# Side-chain swaps in an antibody Fv against L-rhamnose mutarotase

The target is L-rhamnose mutarotase from Paraburkholderia xenovorans: METIAFRMVLNPGMREEYERRHAQIWPELVDALHNAGVRDYRIFFDPDSHHLFAMLTRHNHHTMNELPQLDVMRKWWDYMADIMQTAADHTPLQQPLEPVFHLNSLS

The starting binder is an antibody Fv: VH: QVQLVQSGAEVKKPGASVKVSCKASGYTFTDYNINWMRQAPGQGLEWMGWIRPSSGFATYADKFQGRVTFTLDTSISTAYMELSRLRSDDTAVYYCARSNAGKLDMEFDYWGQGTLVTVSS VL: DVVMTQSPLSLPVTLGQPASISCRSSQSLLFNDGNNFLHWYLQKPGQSPQLLIYLASNRASGVPDRFSGSGSGTDFTLKISRVEAEDVGVYYCMQALDKQITFGQGTKLEIK

Here is the predicted structure of the unmutated complex.
């Protein structure tokens, strides 16, 4: 298992819509993420910068790099493109974050 | 050999609509997006939007939102662009071009031959 | 919207001499994978545009070695090391990082 983090950018005023869409996340998309080896996946919103900070755990032999090939992933990104910053093909603009500290859990 | 073959030239009156076709061959149609551009006489290229062939999801340039519609007929590997409420400044050559649907690069590696649409008042 | 500005708009060149075209964007085109989402096209007289350079610096298939692209962020350059007669036409840069794809105004290269 490994942990990664990245940030994305939400359009101004779109926090509640972002939450609503994720509250109704498509079951097929959830299955695709789990099948790719994604596990604990959390997204935090900073209201000052409009940045979204994502952190997830995944299997060391995950297939997340194959998600862009899936129709459900492309459709989700098409759906989300009107409320966040994306590339021209609707891939979310992401900035990878580097780990700087991990305090181990004792339980 | 990849080809995008467009429908022939059209002459329209102001207020009418035009529908341009773009027939793809030489590749798997659903592997590539179809982008639409236009070029008014003596002017530069203008992007109008694109359509994802696997879903039919269309994205429109802000300038054309509400006047342009992109559609597909995947059974004949053909994309369509329909522009409504034509004005004289819509006189242009209209192009289709493909971009790889599996990549975010959105470079247009093959273009149709262009379709001249003349809107005369 | 990302504004793409080319210079010069008209470029007369002597055969066999180098040519250089500038393209400047109003926003950075650098993506987090290290690529710049800037593409170059050539439209020869009476023809459709054709892809020359993608991701700022990669030559498209069949494009001669005399064409090269460079730059990053907001400033990009297309160079032709030795202009040939077949290079005549209008050169366009295009950004594809933003959802609203935009082209530069075009640079008309002609032989003097």
């Amino acid at each position: 298992m490994e942990t990664i983090a990245f940030r994305m950018v939400l359009n101004p005023g779109m926090r509640e819509e972002y939450e609503r869409r994720h509250a109704q996340i498509w079951p097929e998309l959830v299955d695709a993420l789990h099948n790719a080896g994604v596990r604990d996946y959390r997204i935090f919103f900073d209201p000052d910068s409009h940045h979204l900070f994502a952190m997830l755990t995944r299997h060391n032999h995950h297939t997340m790099n194959e998600l862009p090939q899936l129709d459900v992933m492309r459709k989700w990104w098409d759906y989300m493109a009107d409320i966040m910053q994306t590339a021209a093909d609707h891939t979310p603009l992401q900035q990878p974050l580097e780990p700087v500290f991990h305090l181990n859990s004792l339980s | 050999q990849v080809q995008l073959v467009q429908s022939g030239a059209e002459v329209k009156k102001p207020g009418a609509s035009v529908k341009v076709s773009c027939k793809a061959s030489g590749y798997t149609f659903t592997d590539y997006n179809i982008n639409w551009m236009r070029q008014a006489p003596g002017q530069g290229l203008e992007w109008m939007g694109w359509i994802r062939p696997s879903s039919g999801f269309a994205t429109y340039a802000d300038k054309f939102q509400g006047r342009v519609t992109f559609t597909l007929d995947t059974s004949i590997s053909t994309a369509y662009m329909e522009l409504s409420r034509l004005r004289s400044d819509d006189t242009a050559v209209y192009y289709c071009a493909r971009s790889n649907a599996g990549k975010l690069d959105m470079e247009f590696d093959y273009w149709g031959q262009g379709t001249l649409v003349t809107v005369s008042s | 919207d990302v504004v793409m500005t080319q210079s010069p708009l008209s470029l007369p060149v002597t055969l066999g001499q180098p040519a250089s075209i500038s393209c400047r964007s109003s926003q950075s085109l650098l993506f987090n994978d290290g690529n710049n989402f800037l593409h170059w096209y050539l439209q020869k007289p009476g023809q459709s545009p054709q892809l020359l350079i993608y991701l700022a610096s990669n030559r498209a298939s069949g494009v001669p070695d005399r064409f090269s692209g460079s730059g990053s962020g907001t400033d990009f350059t297309l160079k032709i090391s030795r202009v040939e007669a077949e290079d005549v036409g209008v050169y366009y840069c295009m950004q594809a990082l933003d959802k609203q794809i935009t082209f530069g105004q075009g640079t008309k290269l002609e032989i003097k």

The site combines a helical region of the target, including Q69, D71, R74, K75 and D78, with a loop running from M84 to Q94. At the start, VH reaches both parts, while VL mostly follows the loop. Both chains hydrogen bond to the backbone of target A88.

Every structure and outcome here is computed, and none is measured. Binder residues carry a VH or VL label, and unlabelled residues belong to the target. Numbering is sequential along each chain. Each step is made on, and compared with, the working design, meaning the highest-ranked variant so far.

## Step 1: VH R to K at position 52

Swapping R to K at position 52 of VH makes predicted binding much weaker. VH R52, in CDR-H2, forms a salt bridge with D78, hydrogen bonds to the D89 backbone and lies against R74 despite their shared charge. With lysine, the Fv cannot be placed reliably on the target. A positive charge alone is apparently no substitute here, and arginine stays.

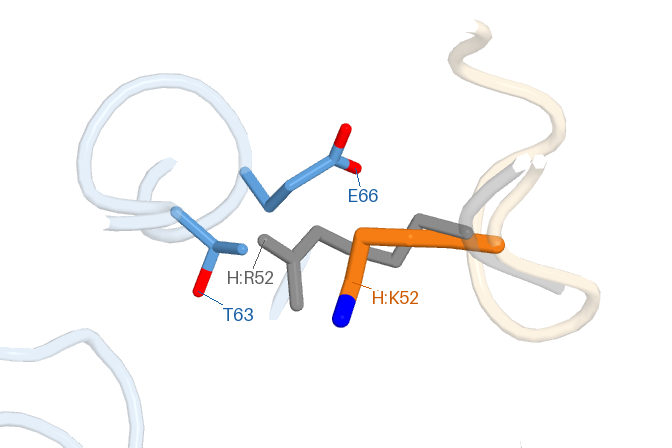
VH R to K at position 52, with the old binder laid onto the new pose, the old side chain in gray, the new one in orange and target T63 and E66 in blue. Only one of the repeated predictions is pictured each time, with dashes for its possible hydrogen bonds; the text follows the consensus of the predictions, so the two can differ.

## Step 2: VH S to D at position 55, VL L to I at position 97

S to D at position 55 of VH, together with L to I at position 97 of VL, ranks slightly lower. VH D55 keeps the serine's contact with K75 but brings a negative charge near D71 and D78. VL I97 touches L93, and the backbone bond to A88 shifts from VL position 97 to VL D98.

VH R52 also loses its hydrogen bond to D89, and VH T59 its bond to H90. Charge repulsion may contribute, though this step cannot separate the swaps. Neither is kept.

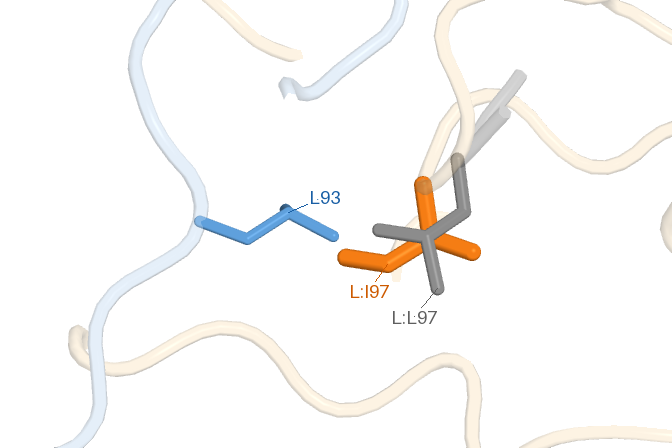
VL L to I at position 97, with target L93.

## Step 3: VH S to D at position 54, VL F to L at position 37

With S to D at position 54 of VH and F to L at position 37 of VL, predicted binding is stronger. VH S54 only grazes D71, whereas the aspartate forms a salt bridge with R74, at the price of sitting near the negative D71. VL L37 brushes A87, where the phenylalanine has no lasting contact.

Nearby, VH S55 leaves K75, VL L97 settles against L93, and VL D98 takes over its neighbour's backbone bond to A88. The salt bridge is a plausible cause, but either swap could matter. Both enter the working design.

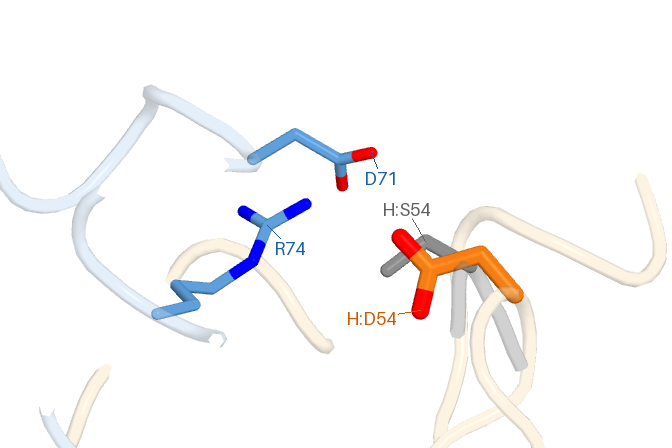
VH S to D at position 54, with target D71 and R74.

## Step 4: VH W to N at position 50

Changing W to N at position 50 of VH ranks far lower. The tryptophan hydrogen bonds to the A88 backbone and rests against D89 and H90. The asparagine variant has no dependable modelled complex. Asparagine can also donate a hydrogen bond, but it probably lacks the reach and broad surface of the indole ring. VH W50 stays.

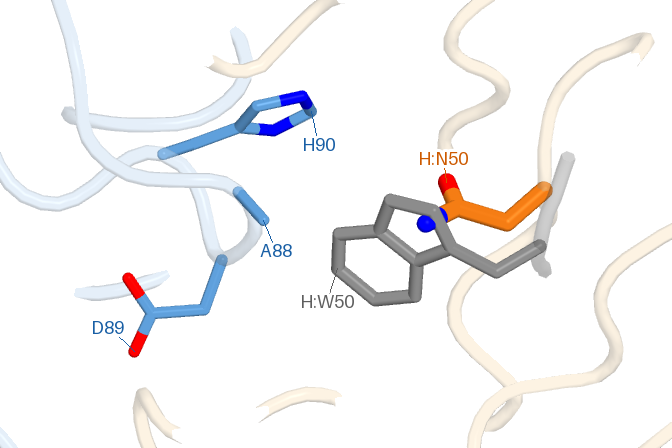
VH W to N at position 50, with target A88, D89 and H90.

## Step 5: VL D to T at position 98

A swap of D to T at position 98 of VL leaves predicted binding about the same. Both residues bond to A88 backbone to backbone, which may explain the indifference to this side-chain change. VL K99 gains contact with A81 and H90, while VH gives up contacts with Q69, D89 and H90. The working design is unchanged.

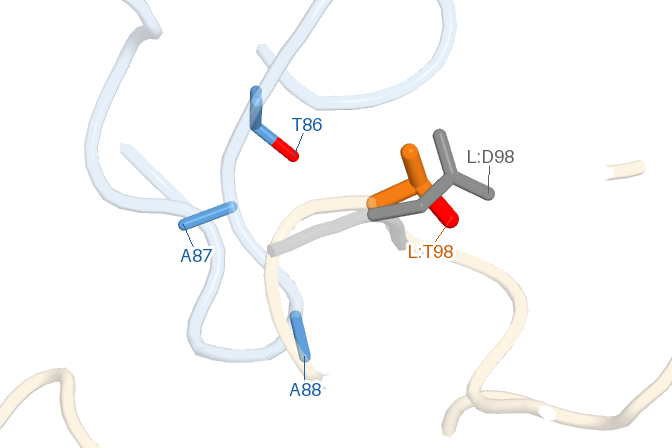
VL D to T at position 98, with target T86, A87 and A88.

## Step 6: VH W to N at position 50, VL A to F at position 96

Pairing W to N at position 50 of VH with A to F at position 96 of VL gives much weaker predicted binding. Both original residues hydrogen bond to the A88 backbone, and the variant's position on the target is uncertain. The VH swap is enough to do this in step 4, so all we learn about the phenylalanine is that it offers no rescue. Both are dropped.

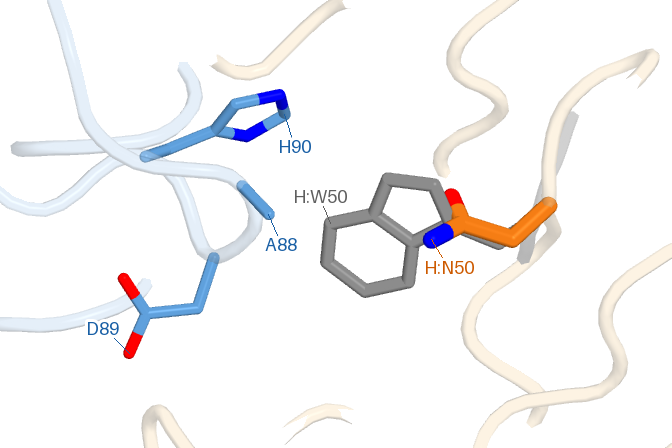
VH W to N at position 50 in the paired variant, with target A88, D89 and H90.

## Step 7: VH L to S at position 104, VL D to T at position 98

The combination of L to S at position 104 of VH and D to T at position 98 of VL ranks far higher. In CDR-H3, VH L104 presses a nonpolar side chain against the charged D89. Serine instead hydrogen bonds to D89 and T91. VL T98 keeps the backbone bond to A88. CDR-L1 also engages more of the loop, with VL F31 meeting A87 and T91, and VL N32 bonding to the P92 backbone.

Since the VL swap alone is neutral in step 5, the serine likely drives the gain. A small hydroxyl seems to suit this polar patch better than a bulky hydrocarbon. Both swaps are carried forward.

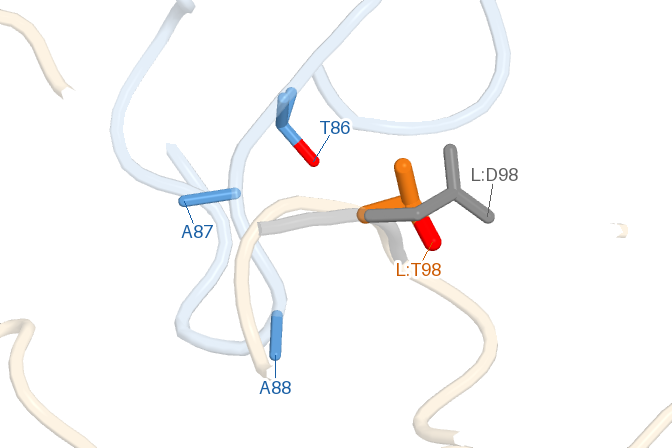
VL D to T at position 98 in the paired variant, with target T86, A87 and A88.

## Step 8: VH A to S at position 101

Going from A to S at position 101 of VH hardly changes the ranking. Alanine has a faint contact with R74, and serine has similarly faint ones with P68 and R74. The added hydroxyl appears to find no steady partner, and the working design keeps alanine.

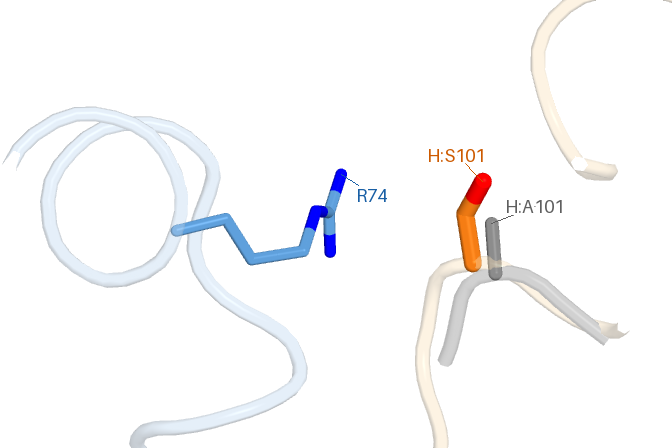
VH A to S at position 101, with target R74.

## Step 9: VH R to L at position 52

After a swap of R to L at position 52 of VH, predicted binding is far weaker. Leucine's side chain can supply neither the salt bridge to D78 nor the hydrogen bond to D89, and it may sit poorly among these charged residues. No trustworthy complex emerges to check that idea against. The swap is discarded.

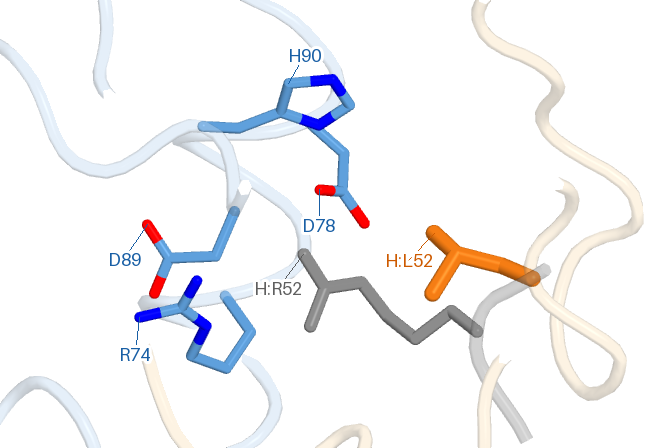
VH R to L at position 52, with target R74, D78, D89 and H90.

## Step 10: VL N to L at position 32

The variant with N to L at position 32 of VL ranks much lower. VL N32 hydrogen bonds to the backbone at P92 and Q94 and lies against L93 and Q94. Leucine retains only the contact with Q94, and neighbouring VL F31 loses A87 and L93. The two side chains are similar in size, so the loss probably reflects the missing amide, which can pair with exposed backbone. Asparagine stays.

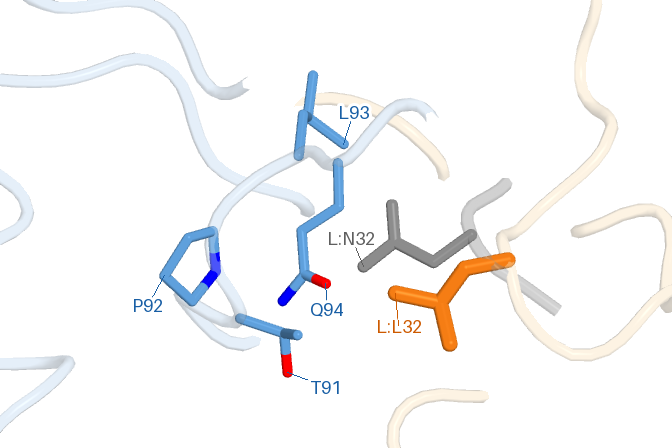
VL N to L at position 32, with target T91, P92, L93 and Q94.

## Step 11: VH F to K at position 57, VL L to F at position 97

Together, F to K at position 57 of VH and L to F at position 97 of VL weaken predicted binding. VH F57 spans D78 and H90, while lysine touches only D78 and forms no salt bridge with it. VL position 97 contacts L93 either way. Losing the aromatic ring beside H90 may be the cost, although the bulkier VL residue could share the blame. Neither swap is kept.

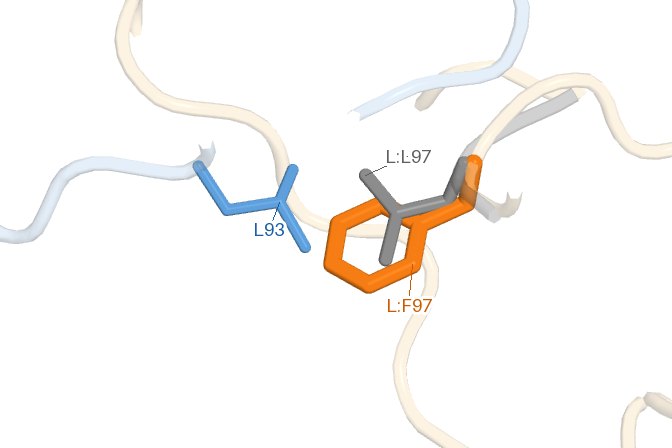
VL L to F at position 97, with target L93.

## Step 12: VH R to T at position 52

R to T at position 52 of VH ranks far below the working design. The arginine's links to D78 and D89 give way to a complex too uncertain to interpret. Threonine is polar, but its short, branched side chain apparently cannot stand in for arginine in this design. VH R52 remains.

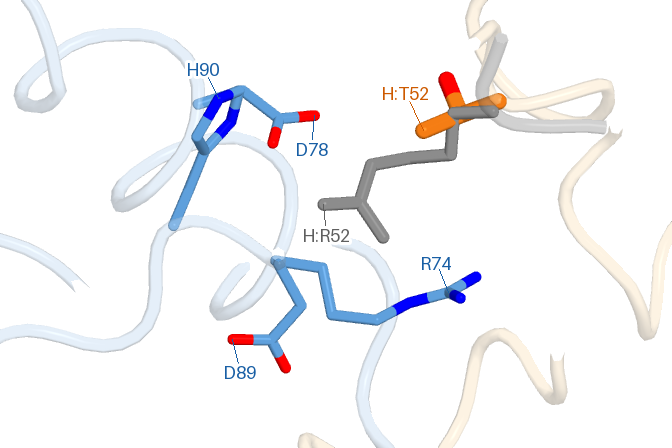
VH R to T at position 52, with target R74, D78, D89 and H90.

## Step 13: VH R to D at position 52, VH M to R at position 106

Swapping R to D at position 52 and M to R at position 106, both in VH, makes predicted binding much weaker. The first puts a negative charge where arginine pairs with D78. The second puts a charge where methionine rests on A88 and D89. Either could be disruptive, and the prediction settles on no reliable arrangement that would tell them apart. Both are set aside.

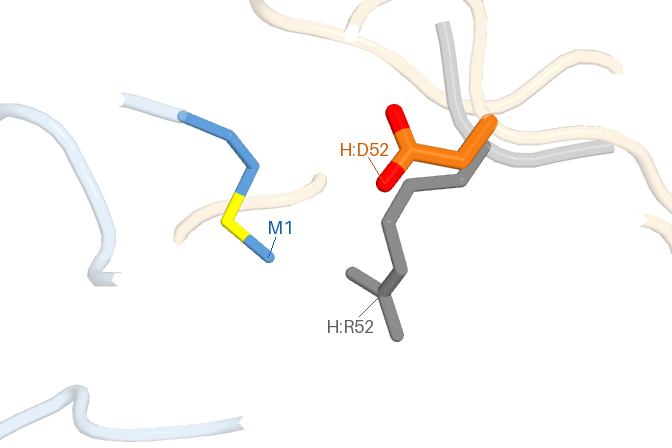
VH R to D at position 52, with the old binder laid onto the new pose and target M1 drawn.

## Step 14: VL A to V at position 96, VL T to Y at position 98

With A to V at position 96 and T to Y at position 98, both in VL, the design ranks lower. Valine preserves the alanine's backbone bond to A88. Tyrosine gives up the threonine's bond to A88 and leans on L93, while VL F31 loses A87, T91 and L93. The large ring may displace VL F31, but a role for the valine cannot be excluded. The working design takes neither.

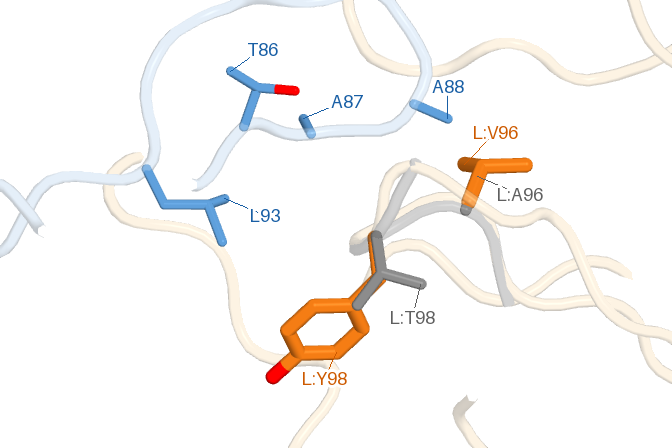
VL T to Y at position 98 and A to V at position 96, with target T86, A87, A88 and L93.

## Step 15: VH S to D at position 55, VL L to I at position 97

On the current working design, S to D at position 55 of VH plus L to I at position 97 of VL leaves predicted binding essentially level. VH position 55 trades a glancing contact with D78 for one with K75, and VL position 97 stays against L93. The VH G102 backbone gains a bond to Q69, but VH R52 loses its bond to D89 and VH W50 its contact with H90. These changes may offset each other, and the pair is not adopted.

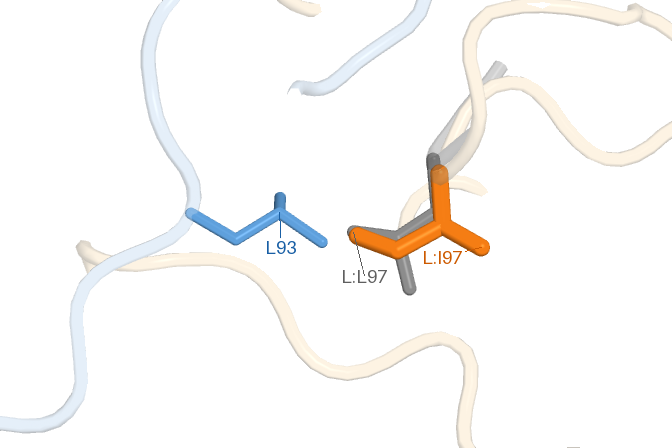
VL L to I at position 97 in the paired variant, with target L93.

## Step 16: VL L to I at position 97

By itself, L to I at position 97 of VL ranks higher. Both isomers make a hydrophobic contact with L93, so the contacts do not explain the gain. Comparison with step 15 suggests that VH D55 cancels the benefit there. Isoleucine joins the working design.

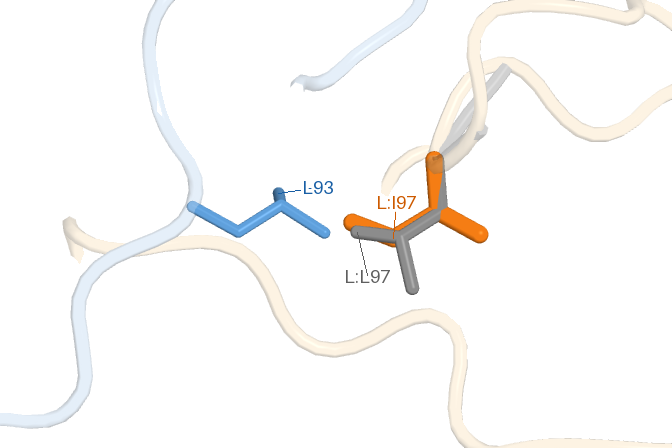
VL L to I at position 97 as a single swap, with target L93.

## Step 17: VH G to K at position 102

Changing G to K at position 102 of VH makes predicted binding slightly stronger. Glycine only skims P68, Q69 and R74. Lysine lies against Q69 and hydrogen bonds to it through its own backbone, so the benefit may owe more to added surface than to charge. VH D54 loses its salt bridge with R74, which could limit the gain. The lysine is kept.

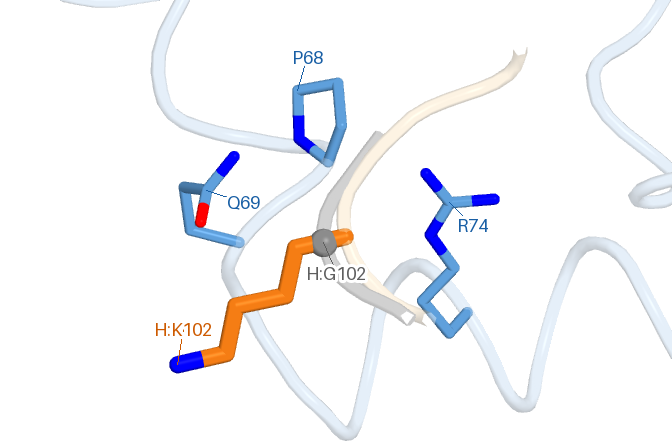
VH G to K at position 102, with target P68, Q69 and R74.

## Step 18: VH R to N at position 52

The swap of R to N at position 52 of VH ranks about the same. Asparagine makes no lasting target contact, so the arginine's bonds to D78 and D89 disappear, as does its closeness to the positive R74. The VH A101 backbone gains a bond to R74, while VH T59 and VH K102 lose theirs to H90 and Q69.

The contacts do not explain why asparagine is tolerated when lysine, leucine and threonine are not. The working design now includes VL I97 and VH K102, so the difference could lie in the residue or in its surroundings. Arginine is retained.

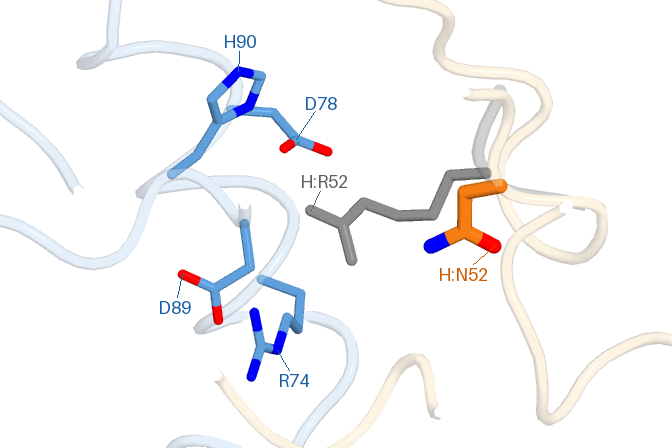
VH R to N at position 52, with target R74, D78, D89 and H90.

## Step 19: VL T to S at position 98

With T to S at position 98 of VL, predicted binding is practically unchanged. The backbone bond to A88 survives, VL K99 shifts a contact from A81 to T86, and VH K102 loses its bond to Q69. Threonine's extra methyl group seems to matter little, and the swap is not carried forward.

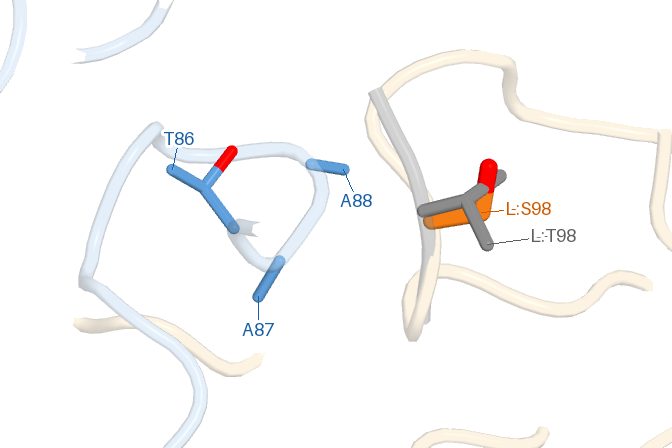
VL T to S at position 98, with target T86, A87 and A88.

## The final design

The best design overall is the one from step 17, which ranks far higher than the start and has a confidently predicted interface. It differs from the start by carrying VH D54, VH K102, VH S104, VL L37, VL I97 and VL T98.

Its sequence is: VH: QVQLVQSGAEVKKPGASVKVSCKASGYTFTDYNINWMRQAPGQGLEWMGWIRPDSGFATYADKFQGRVTFTLDTSISTAYMELSRLRSDDTAVYYCARSNAKKSDMEFDYWGQGTLVTVSS VL: DVVMTQSPLSLPVTLGQPASISCRSSQSLLFNDGNNLLHWYLQKPGQSPQLLIYLASNRASGVPDRFSGSGSGTDFTLKISRVEAEDVGVYYCMQAITKQITFGQGTKLEIK

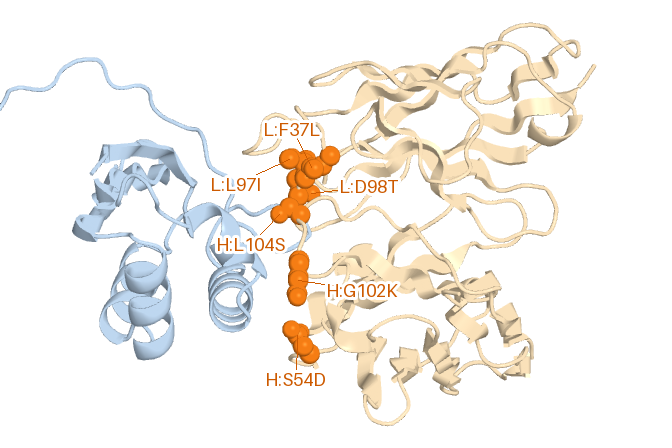
The whole final complex, with the target in pale blue, the binder in pale orange and the side chains that differ from the start as orange spheres.

## What this target wants from a binder

The predictions favor a binder that hydrogen bonds along the target loop. VH W50, VL A96 and VL T98 hold the A88 backbone, VL N32 offers an amide to the P92 and Q94 backbone, and a small hydroxyl at VH position 104 meets D89 and T91. Leucine fares much worse at either of those last two positions. VL position 98 works through its backbone and accepts aspartate, threonine or serine in the designs tried. VL K99, which bonds to the A81 and M84 backbone, is untested.

Around these bonds, the favored design has an aromatic VH F57 beside H90, VH M106 against A88 and D89, and isoleucine at VL position 97 against L93. On the helical side, lysine at VH position 102 adds a little. Arginine is the best-supported choice at VH position 52, opposite D78, although the asparagine variant shows that its salt bridge is not always needed.

The predictions argue against shrinking VH W50 to asparagine and against lysine, leucine or threonine at VH position 52. Paired swaps also suggest caution with aspartate at VH positions 52 and 55, positive charges at VH positions 57 and 106, and extra bulk across VL positions 96 to 98.